# Nanobody changes against a PX domain-containing protein

The target is a PX domain-containing protein from Bilateria: MATKAKQDKIWFFDVTDPQLHPNGFTIYRVTCKVFMINSPESLTETVVWKRYNDFKQLFKAMFSLHRALHRRDKFPEFAKPKVFGIFEESVIEERRQSALRLLRFISEQPHLSNSNVLRKFLEVVLYF

The starting binder is a 123-residue nanobody (VHH): QVQLVESGGGLVQAGGSLRLSCAASGSISDILLQGWYRQAPGKERELVAAITSEGITNYADSVKGRFTISRDNAKNTVYLQMNSLKPEDTAVYYCNFETVSFRGGSIGLNEYWGKGTPVTVSS

Predicted starting complex, target first:
Amino acid sequence: MATKAKQDKIWFFDVTDPQLHPNGFTIYRVTCKVFMINSPESLTETVVWKRYNDFKQLFKAMFSLHRALHRRDKFPEFAKPKVFGIFEESVIEERRQSALRLLRFISEQPHLSNSNVLRKFLEVVLYF
Amino acid sequence: QVQLVESGGGLVQAGGSLRLSCAASGSISDILLQGWYRQAPGKERELVAAITSEGITNYADSVKGRFTISRDNAKNTVYLQMNSLKPEDTAVYYCNFETVSFRGGSIGLNEYWGKGTPVTVSS
């Protein structure tokens, strides 16, 4: 019998504003709103900036958690790595959509949203 | 080099109990998952129990209610309490740790396996 993670928070994510970083990669604005399910006044908002590799590593860690707990929900596919064309608008948009799908899936799964992985992913990082 | 060391296996009569332990030798990153797997002769390795760093557990249907996985954060150790043992629990039991590292917002994953500890449950 699996111990089910308790849902005690509501999470909302958005991934917007792709921009070219001076070091030659695209960064995306991740907006996270979260509140305790029984206390809507606890709402907090966090904004962090992330790149494709950050989302890819998040995907790998969350997939490992999900698979280990034998969850029935299908895990979303994530945008595959590319060597060429990484600055094309279609690639940037595909990666933005993949990141958003991943974060929304995480928000729906208490065993993922309560993880130390998500918490660390949302810690503020100065991208320079 | 990190190695996982299992202990607590052996021979036990049906209905008996064993407690398996698995500890990491050396310095280890933040733990994401710890688990126990088993492989019986002629069968594929199967998950027995898993526990996350947040305490969420999962068990194979065949062991639910009889086995309990637990962890000791201070010692990076995972345990498997095995009660009401049956002959079909006879297998080599392996522990598995998955760890995550965080460096400047980047996530790294590592996986470690123990060498296994045999458990025999006699009729």
């Amino acid at each position: 019998m699996a111990t089910k993670a308790k849902q005690d928070k509501i999470w909302f994510f958005d991934v917007t504003d792709p921009q070219l970083h001076p070091n030659g990669f695209t960064i995306y604005r991740v907006t996270c709103k979260v509140f305790m399910i029984n206390s809507p006044e606890s709402l907090t908002e966090t904004v962090v900036w992330k790149r494709y590799n950050d989302f890819k590593q998040l995907f790998k860690a969350m997939f490992s958690l999900h698979r280990a707990l034998h969850r029935r929900d299908k895990f979303p596919e994530f945008a595959k790595p590319k060597v060429f064309g990484i600055f094309e608008e279609s690639v940037i948009e595909e990666r933005r959509q993949s990141a958003l799908r991943l974060l929304r899936f995480i928000s729906e799964q208490p065993h993922l949203s309560n993880s130390n992985v998500l918490r660390k992913f949302l810690e503020v990082v100065l991208y320079f | 080099q990190v190695q996982l060391v299992e202990s607590g296996g052996g021979l036990v009569q049906a209905g008996g109990s064993l407690r398996l332990s698995c500890a990491a030798s050396g310095s280890i990153s933040d733990i994401l998952l710890q688990g126990w797997y088993r492989q019986a002769p002629g069968k594929e390795r199967e998950l027995v129990a898993a526990i996350t760093s947040e305490g969420i557990t999962n068990y194979a249907d065949s062991v639910k209610g009889r086995f309990t996985i637990s962890r000791d954060n201070a010692k990076n150790t995972v345990y498997l309490q095995m009660n009401s043992l049956k002959p079909e629990d006879t297998a080599v039991y392996y522990c598995n740790f998955e760890t995550v590292s965080f460096r400047g917002g980047s996530i790294g994953l590592n996986e470690y396996w123990g060498k296994g500890t045999p458990v025999t449950v006699s009729s």

The site is mostly helical. Target residues L58, A61, L65, A68, L69 and V117 offer a nonpolar surface, bordered by polar S64, H70, H111 and N116, by K60 and K120, and by the N-terminal loop from M1 to A5. The nanobody meets it with all three CDRs and a little framework.

Numbering is sequential along each chain, not an antibody scheme, and every change is in the binder. All structures and outcomes here are computed, with no experimental check.

## Candidate 1: Y59Q

For the Y59Q variant, the predicted strength of binding grows. This CDR2 position only grazes target M1, whether it holds tyrosine or glutamine. The new contacts are elsewhere: binder L32 reaches target A61, binder L47 reaches A68, and binder N58 reaches H70. That suggests an indirect effect on how the nanobody sits. Y59Q becomes the best design so far.

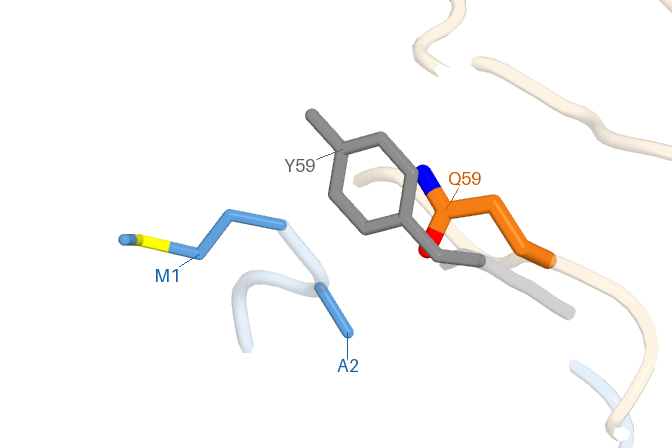
Y59Q near target M1 and A2, with the old side chain in gray, the new one in orange and target residues in blue. Only one of the repeated predictions is pictured each time, with dashes for its possible hydrogen bonds; the discussion ignores those that don't recur across predictions.

## Candidate 2: E54L/N58M/E98S

For the E54L/N58M/E98S variant, we'd expect much weaker binding than for the best design so far. No reliable bound arrangement emerges. Beforehand, binder N58 hydrogen-bonds to the backbone of target A68, binder E98 in CDR3 bonds to target S64, and binder E54 skirts target N114 to N116. Losing polar anchors could matter, but the three changes can't be separated.

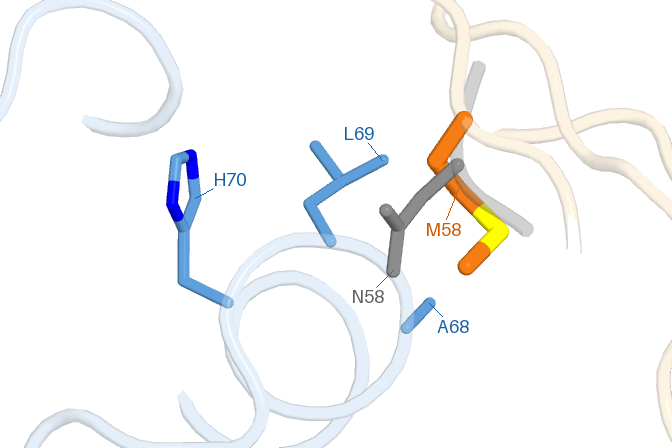
N58M beside target A68, L69 and H70.

## Candidate 3: I31Q/N58W/L109D

Flag on I31Q/N58W/L109D: a large predicted affinity loss. The complex can't be placed with confidence. Binder I31 in CDR1 has little contact to lose, while tryptophan removes the amide that binder N58 offers target A68. In CDR3, L109D puts a charge where leucine lies against target K60 and A61. Any of these might contribute.

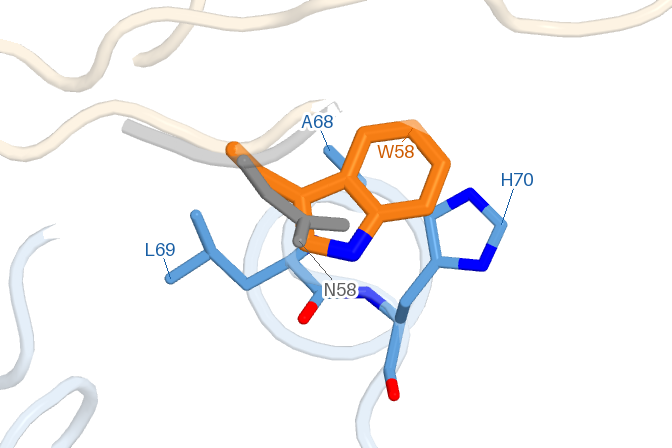
N58W laid onto the earlier design's pose, with target A68, L69 and H70.

## Candidate 4: L32V/T52M/I56N

The likely effect of L32V/T52M/I56N is that binding gets far weaker, with no dependable pose. All three positions cover nonpolar target surface: binder L32 touches A61, L65 and V117, binder T52 touches L65 and L69, and binder I56 touches A5, L69 and H111. Shortening one, enlarging another and making the third polar plausibly spoils the fit.

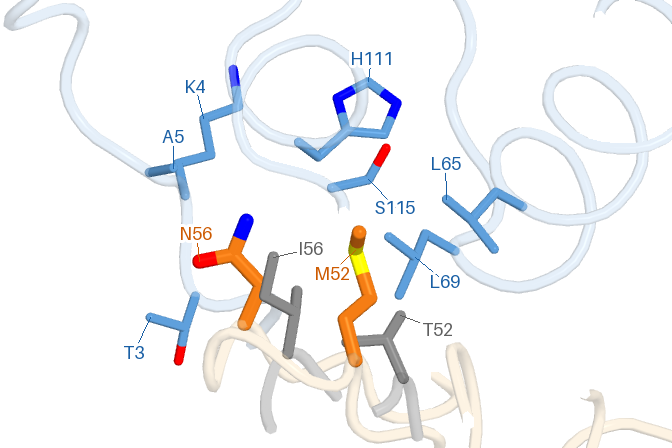
I56N and T52M among target A5, L65, L69 and H111.

## Candidate 5: L109Q

Once L109Q is introduced, the nanobody is predicted to become a much weaker binder. Leucine rests against target K60 and A61, and with glutamine there is no trustworthy pose to inspect. On this background, the amide apparently can't make up for that nonpolar contact.

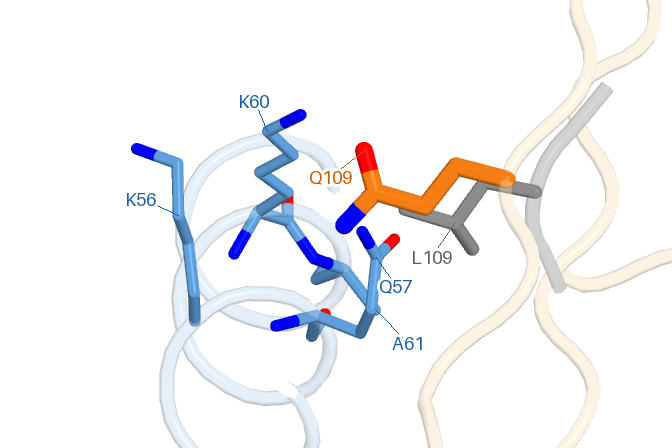
L109Q laid onto the earlier design's pose, near target Q57, K60 and A61.

## Candidate 6: S53K/N58F/S106N

Predicted consequence of S53K/N58F/S106N: greatly weakened binding. The binder finds no convincing placement. Its S53 and S106 only skim target N116 and D54 respectively, and both get larger, while N58F gives up the hydrogen bond to target A68. Crowding is possible, but the contacts don't identify a cause.

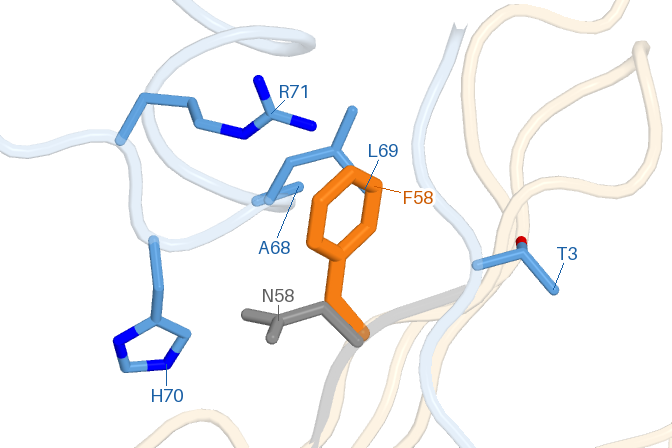
N58F laid onto the earlier design's pose, beside target A68, L69 and H70.

## Candidate 7: N58D/Q59F/F102R

For the N58D/Q59F/F102R variant, the modelled strength of binding stays about the same. Binder D58 still touches target L69 and H70 but has no side-chain donor for the A68 backbone. Binder F59 settles against target M1 and A2. In CDR3, F102R trades packing on target V117 and K120 for a salt bridge to E123.

Binder V100 picks up target V117 and K120, and binder D30 also reaches K120, while binder L32 loses target A61 and binder L109 loses K60. Gains and losses seem to cancel, and the changes aren't kept.

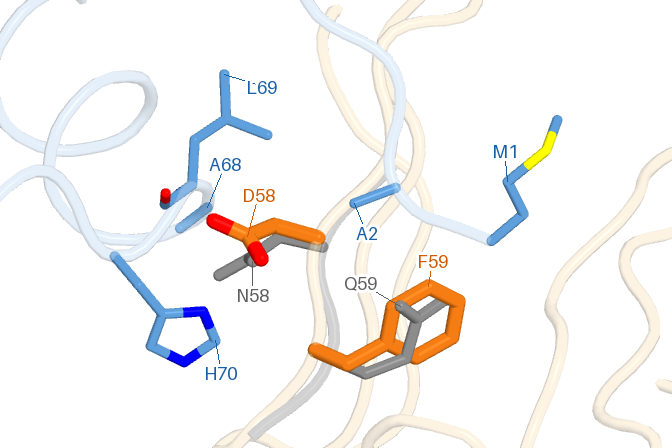
N58D and Q59F with target M1, A2, A68, L69 and H70.

## Candidate 8: N58W

For the N58W variant, we'd expect binding on par with the best design so far. The hydrogen bond to target A68 goes, but the indole keeps contact with L69 and H70 and extends to M1 and A2, which may compensate. So that bond looks dispensable, and N58W alone doesn't explain candidate 3. Asparagine stays.

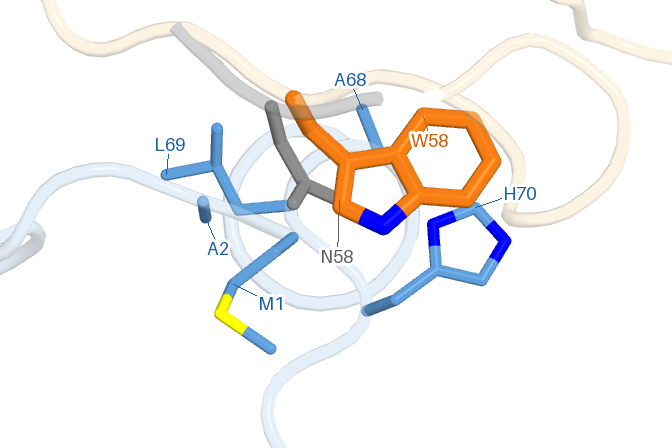
N58W with target M1, A2, A68, L69 and H70.

## Candidate 9: I56V

Flag on I56V: probably no real change in predicted affinity. Valine, a carbon shorter, keeps target L69 but no longer reaches A5 or H111. Nonpolar cover on L69 may be the main job of this CDR2 position. Isoleucine is retained.

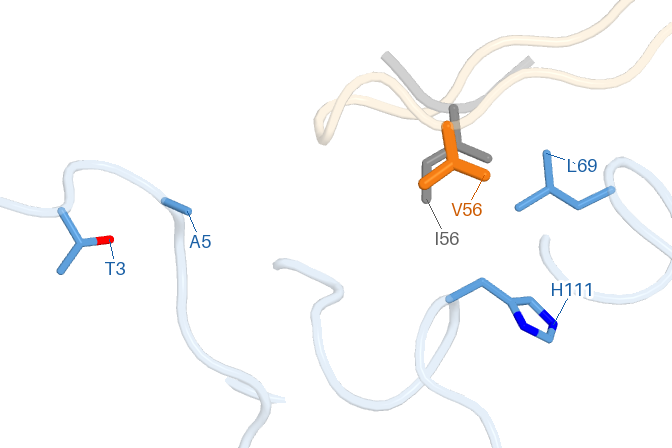
I56V near target A5, L69 and H111.

## Candidate 10: I56L/Q59Y/L109Q

The likely effect of I56L/Q59Y/L109Q is that binding gets much weaker, and no pose is well supported. I56L reshapes the side chain facing target A5, L69 and H111, Q59Y undoes the earlier gain, and L109Q repeats candidate 5. The last two are plausible suspects, so this says little about leucine at 56.

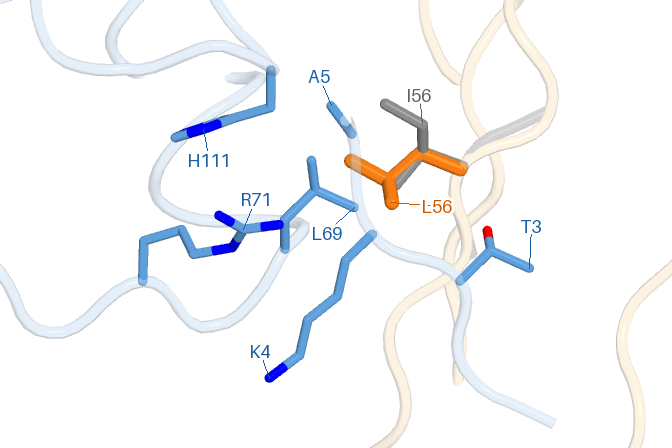
I56L laid onto the earlier design's pose, near target A5, L69 and H111.

## Candidate 11: G55L/T57I/G105W

Once G55L/T57I/G105W is introduced, the nanobody is expected to bind far more weakly. Its position on the target becomes uncertain. The original residues make only glancing contacts, binder G55 and T57 near the target's N-terminus and binder G105 near target K50 and V125. Replacing glycines with bulky residues could restrict the loops or cause clashes, though neither is demonstrated.

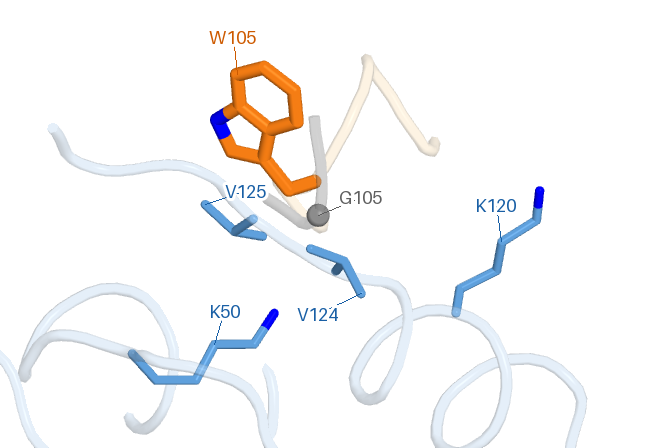
G105W near target K50, K120, V124 and V125.

## Candidate 12: I56L

Predicted consequence of I56L: strengthened binding. Leucine keeps the contacts with target A5, L69 and H111 and also touches T3. It is as large and nonpolar as isoleucine but branches farther from the backbone, which may fit this recess better. The loss in candidate 10 therefore seems to depend on the accompanying changes. Y59Q/I56L is now the best design so far.

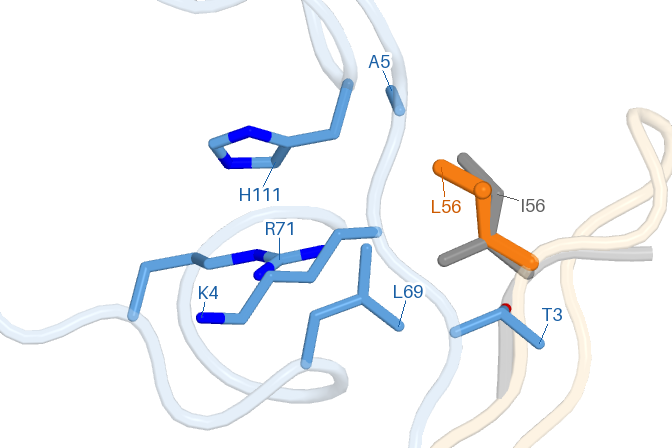
I56L among target T3, A5, L69 and H111.

## Candidate 13: A50S

For the A50S variant, the computed strength of binding shrinks. Alanine at this CDR2 position hardly meets target A68, whereas serine hydrogen-bonds to its backbone. Binder S106 also gains a bond to target D54. These contacts don't explain the loss, although burying a hydroxyl can cost more than its bond returns. Alanine stays.

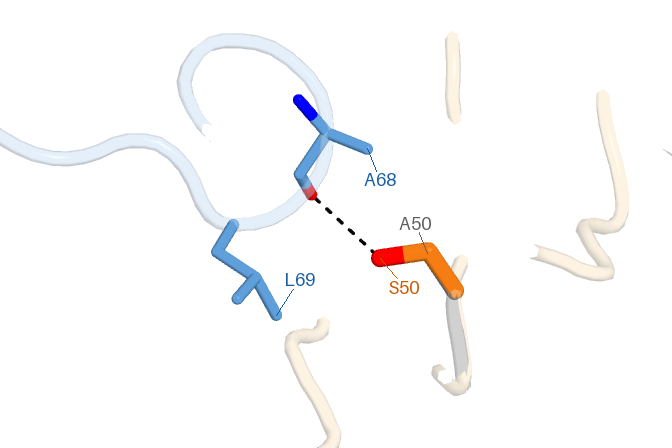
A50S beside target A68 and L69.

## Candidate 14: S53G/T57F/L109Q

For the S53G/T57F/L109Q variant, we'd expect stronger binding than for the best design so far. Binder F57 keeps the backbone hydrogen bonds that threonine makes with target T3 and adds packing against it. Binder Q109 swaps leucine's packing for hydrogen bonds to target S64 and the A61 backbone. Binder G53 gives up a faint contact with target N116.

Nearby, binder E54 gains a bond to the target N116 backbone as binder I31 loses its bond to that residue. Binder F102 gains contact with target V117 as binder L32 loses it.

L109Q is in two earlier losing candidates, so its effect appears to depend on context, perhaps on a pose that lines up its amide. No single change can take the credit, and all three are carried forward.

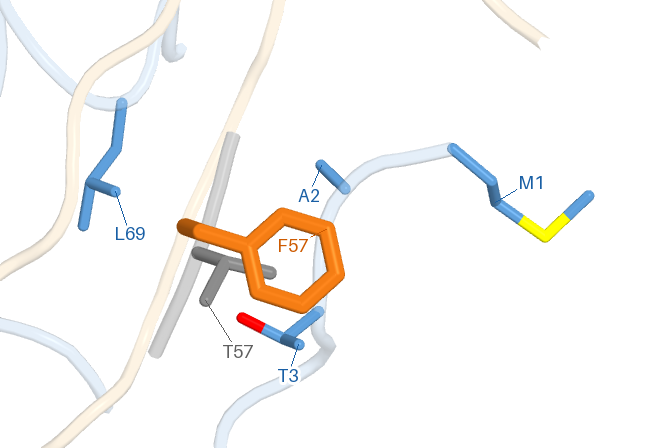
T57F with target M1, A2, T3 and L69.

## Candidate 15: S106E

Flag on S106E: predicted affinity falls sharply. Binder S106 in CDR3 sits lightly against target D54 and Q57, and the glutamate variant has no credible pose. A longer, negative side chain could be repelled by D54 or crowd the helix. Serine is kept.

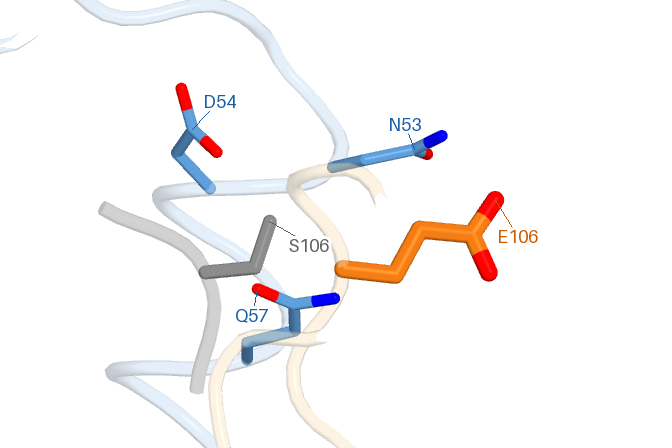
S106E laid onto the earlier design's pose, near target N53, D54 and Q57.

## Candidate 16: N58S

The likely effect of N58S is that binding gets neither stronger nor weaker. Here asparagine touches target A2, L69 and H70 and hydrogen-bonds to H70. Serine keeps L69 and bonds to the A68 backbone instead, while binder Q59 closes on target M1. The position seems to have several workable arrangements, and N58 remains.

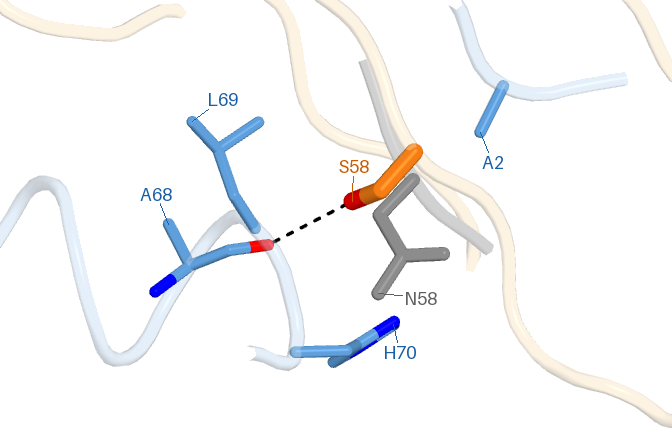
N58S with target A2, A68, L69 and H70.

## Candidate 17: L56E

Once L56E is introduced, the nanobody becomes a much weaker binder in the prediction. The pose shifts, glutamate finds no lasting target contact, and binder I107 loses its packing against target Q57. The spot between target A5, L69 and H111 probably can't accommodate a carboxylate where leucine sat. The change is dropped.

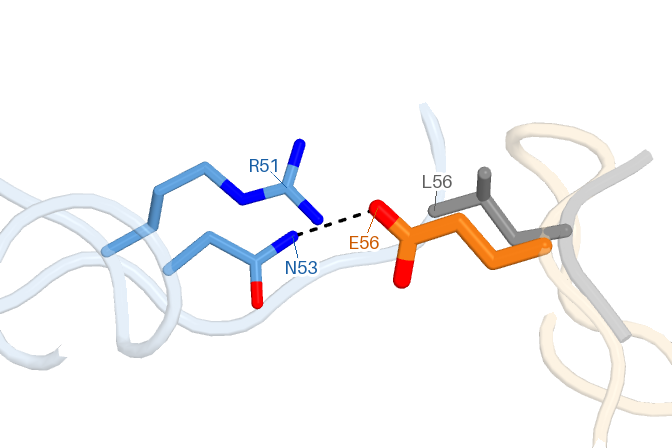
L56E with the old binder laid onto the new pose, near target R51 and N53.

## The resulting design

The overall best is candidate 14, carrying S53G/I56L/T57F/Y59Q/L109Q. It has a confidently modelled interface and is predicted to bind far better than the start.

Its sequence is: QVQLVESGGGLVQAGGSLRLSCAASGSISDILLQGWYRQAPGKERELVAAITGEGLFNQADSVKGRFTISRDNAKNTVYLQMNSLKPEDTAVYYCNFETVSFRGGSIGQNEYWGKGTPVTVSS

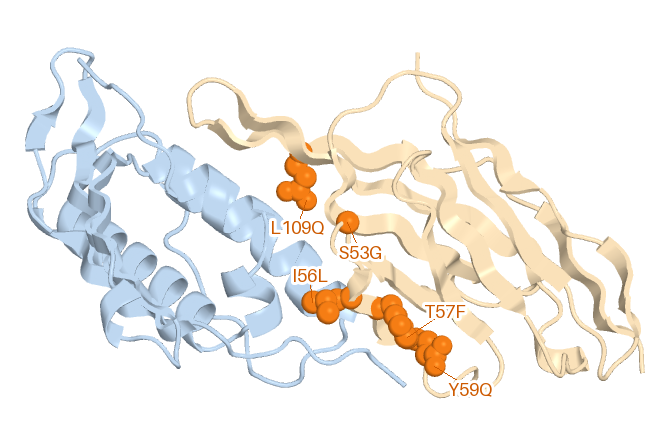
The whole final complex, with the target in pale blue, the binder in pale orange and side chains that differ from the start as orange spheres.

## What this target wants from a binder

The predictions favor close packing over the target helix from A61 to L69, supplied by binder L32, L33, T52 and L56. Position 56 has the clearest evidence: leucine does best, isoleucine and valine are comparable, and glutamate does badly. On the flanks, binder F102 covers target V117 and K120, binder I107 covers Q57, L58 and F121, and framework L47 meets H70, though these aren't tested individually.

Polar contacts surround that patch. Binder E98 and Q109 bond to target S64, binder E54 to the N116 backbone, and the backbone of binder F57 to T3. Glutamine at 109 is favored only in the design that also has G53, L56 and F57. Glutamine beats tyrosine at 59, apparently indirectly, while 58 accepts asparagine, serine or tryptophan.

The predictions argue against glutamate at binder 56 or 106 and against serine at 50, despite its extra hydrogen bond. Bulky replacements for binder G55 and G105 also call for caution, although they are only tried together in one combination.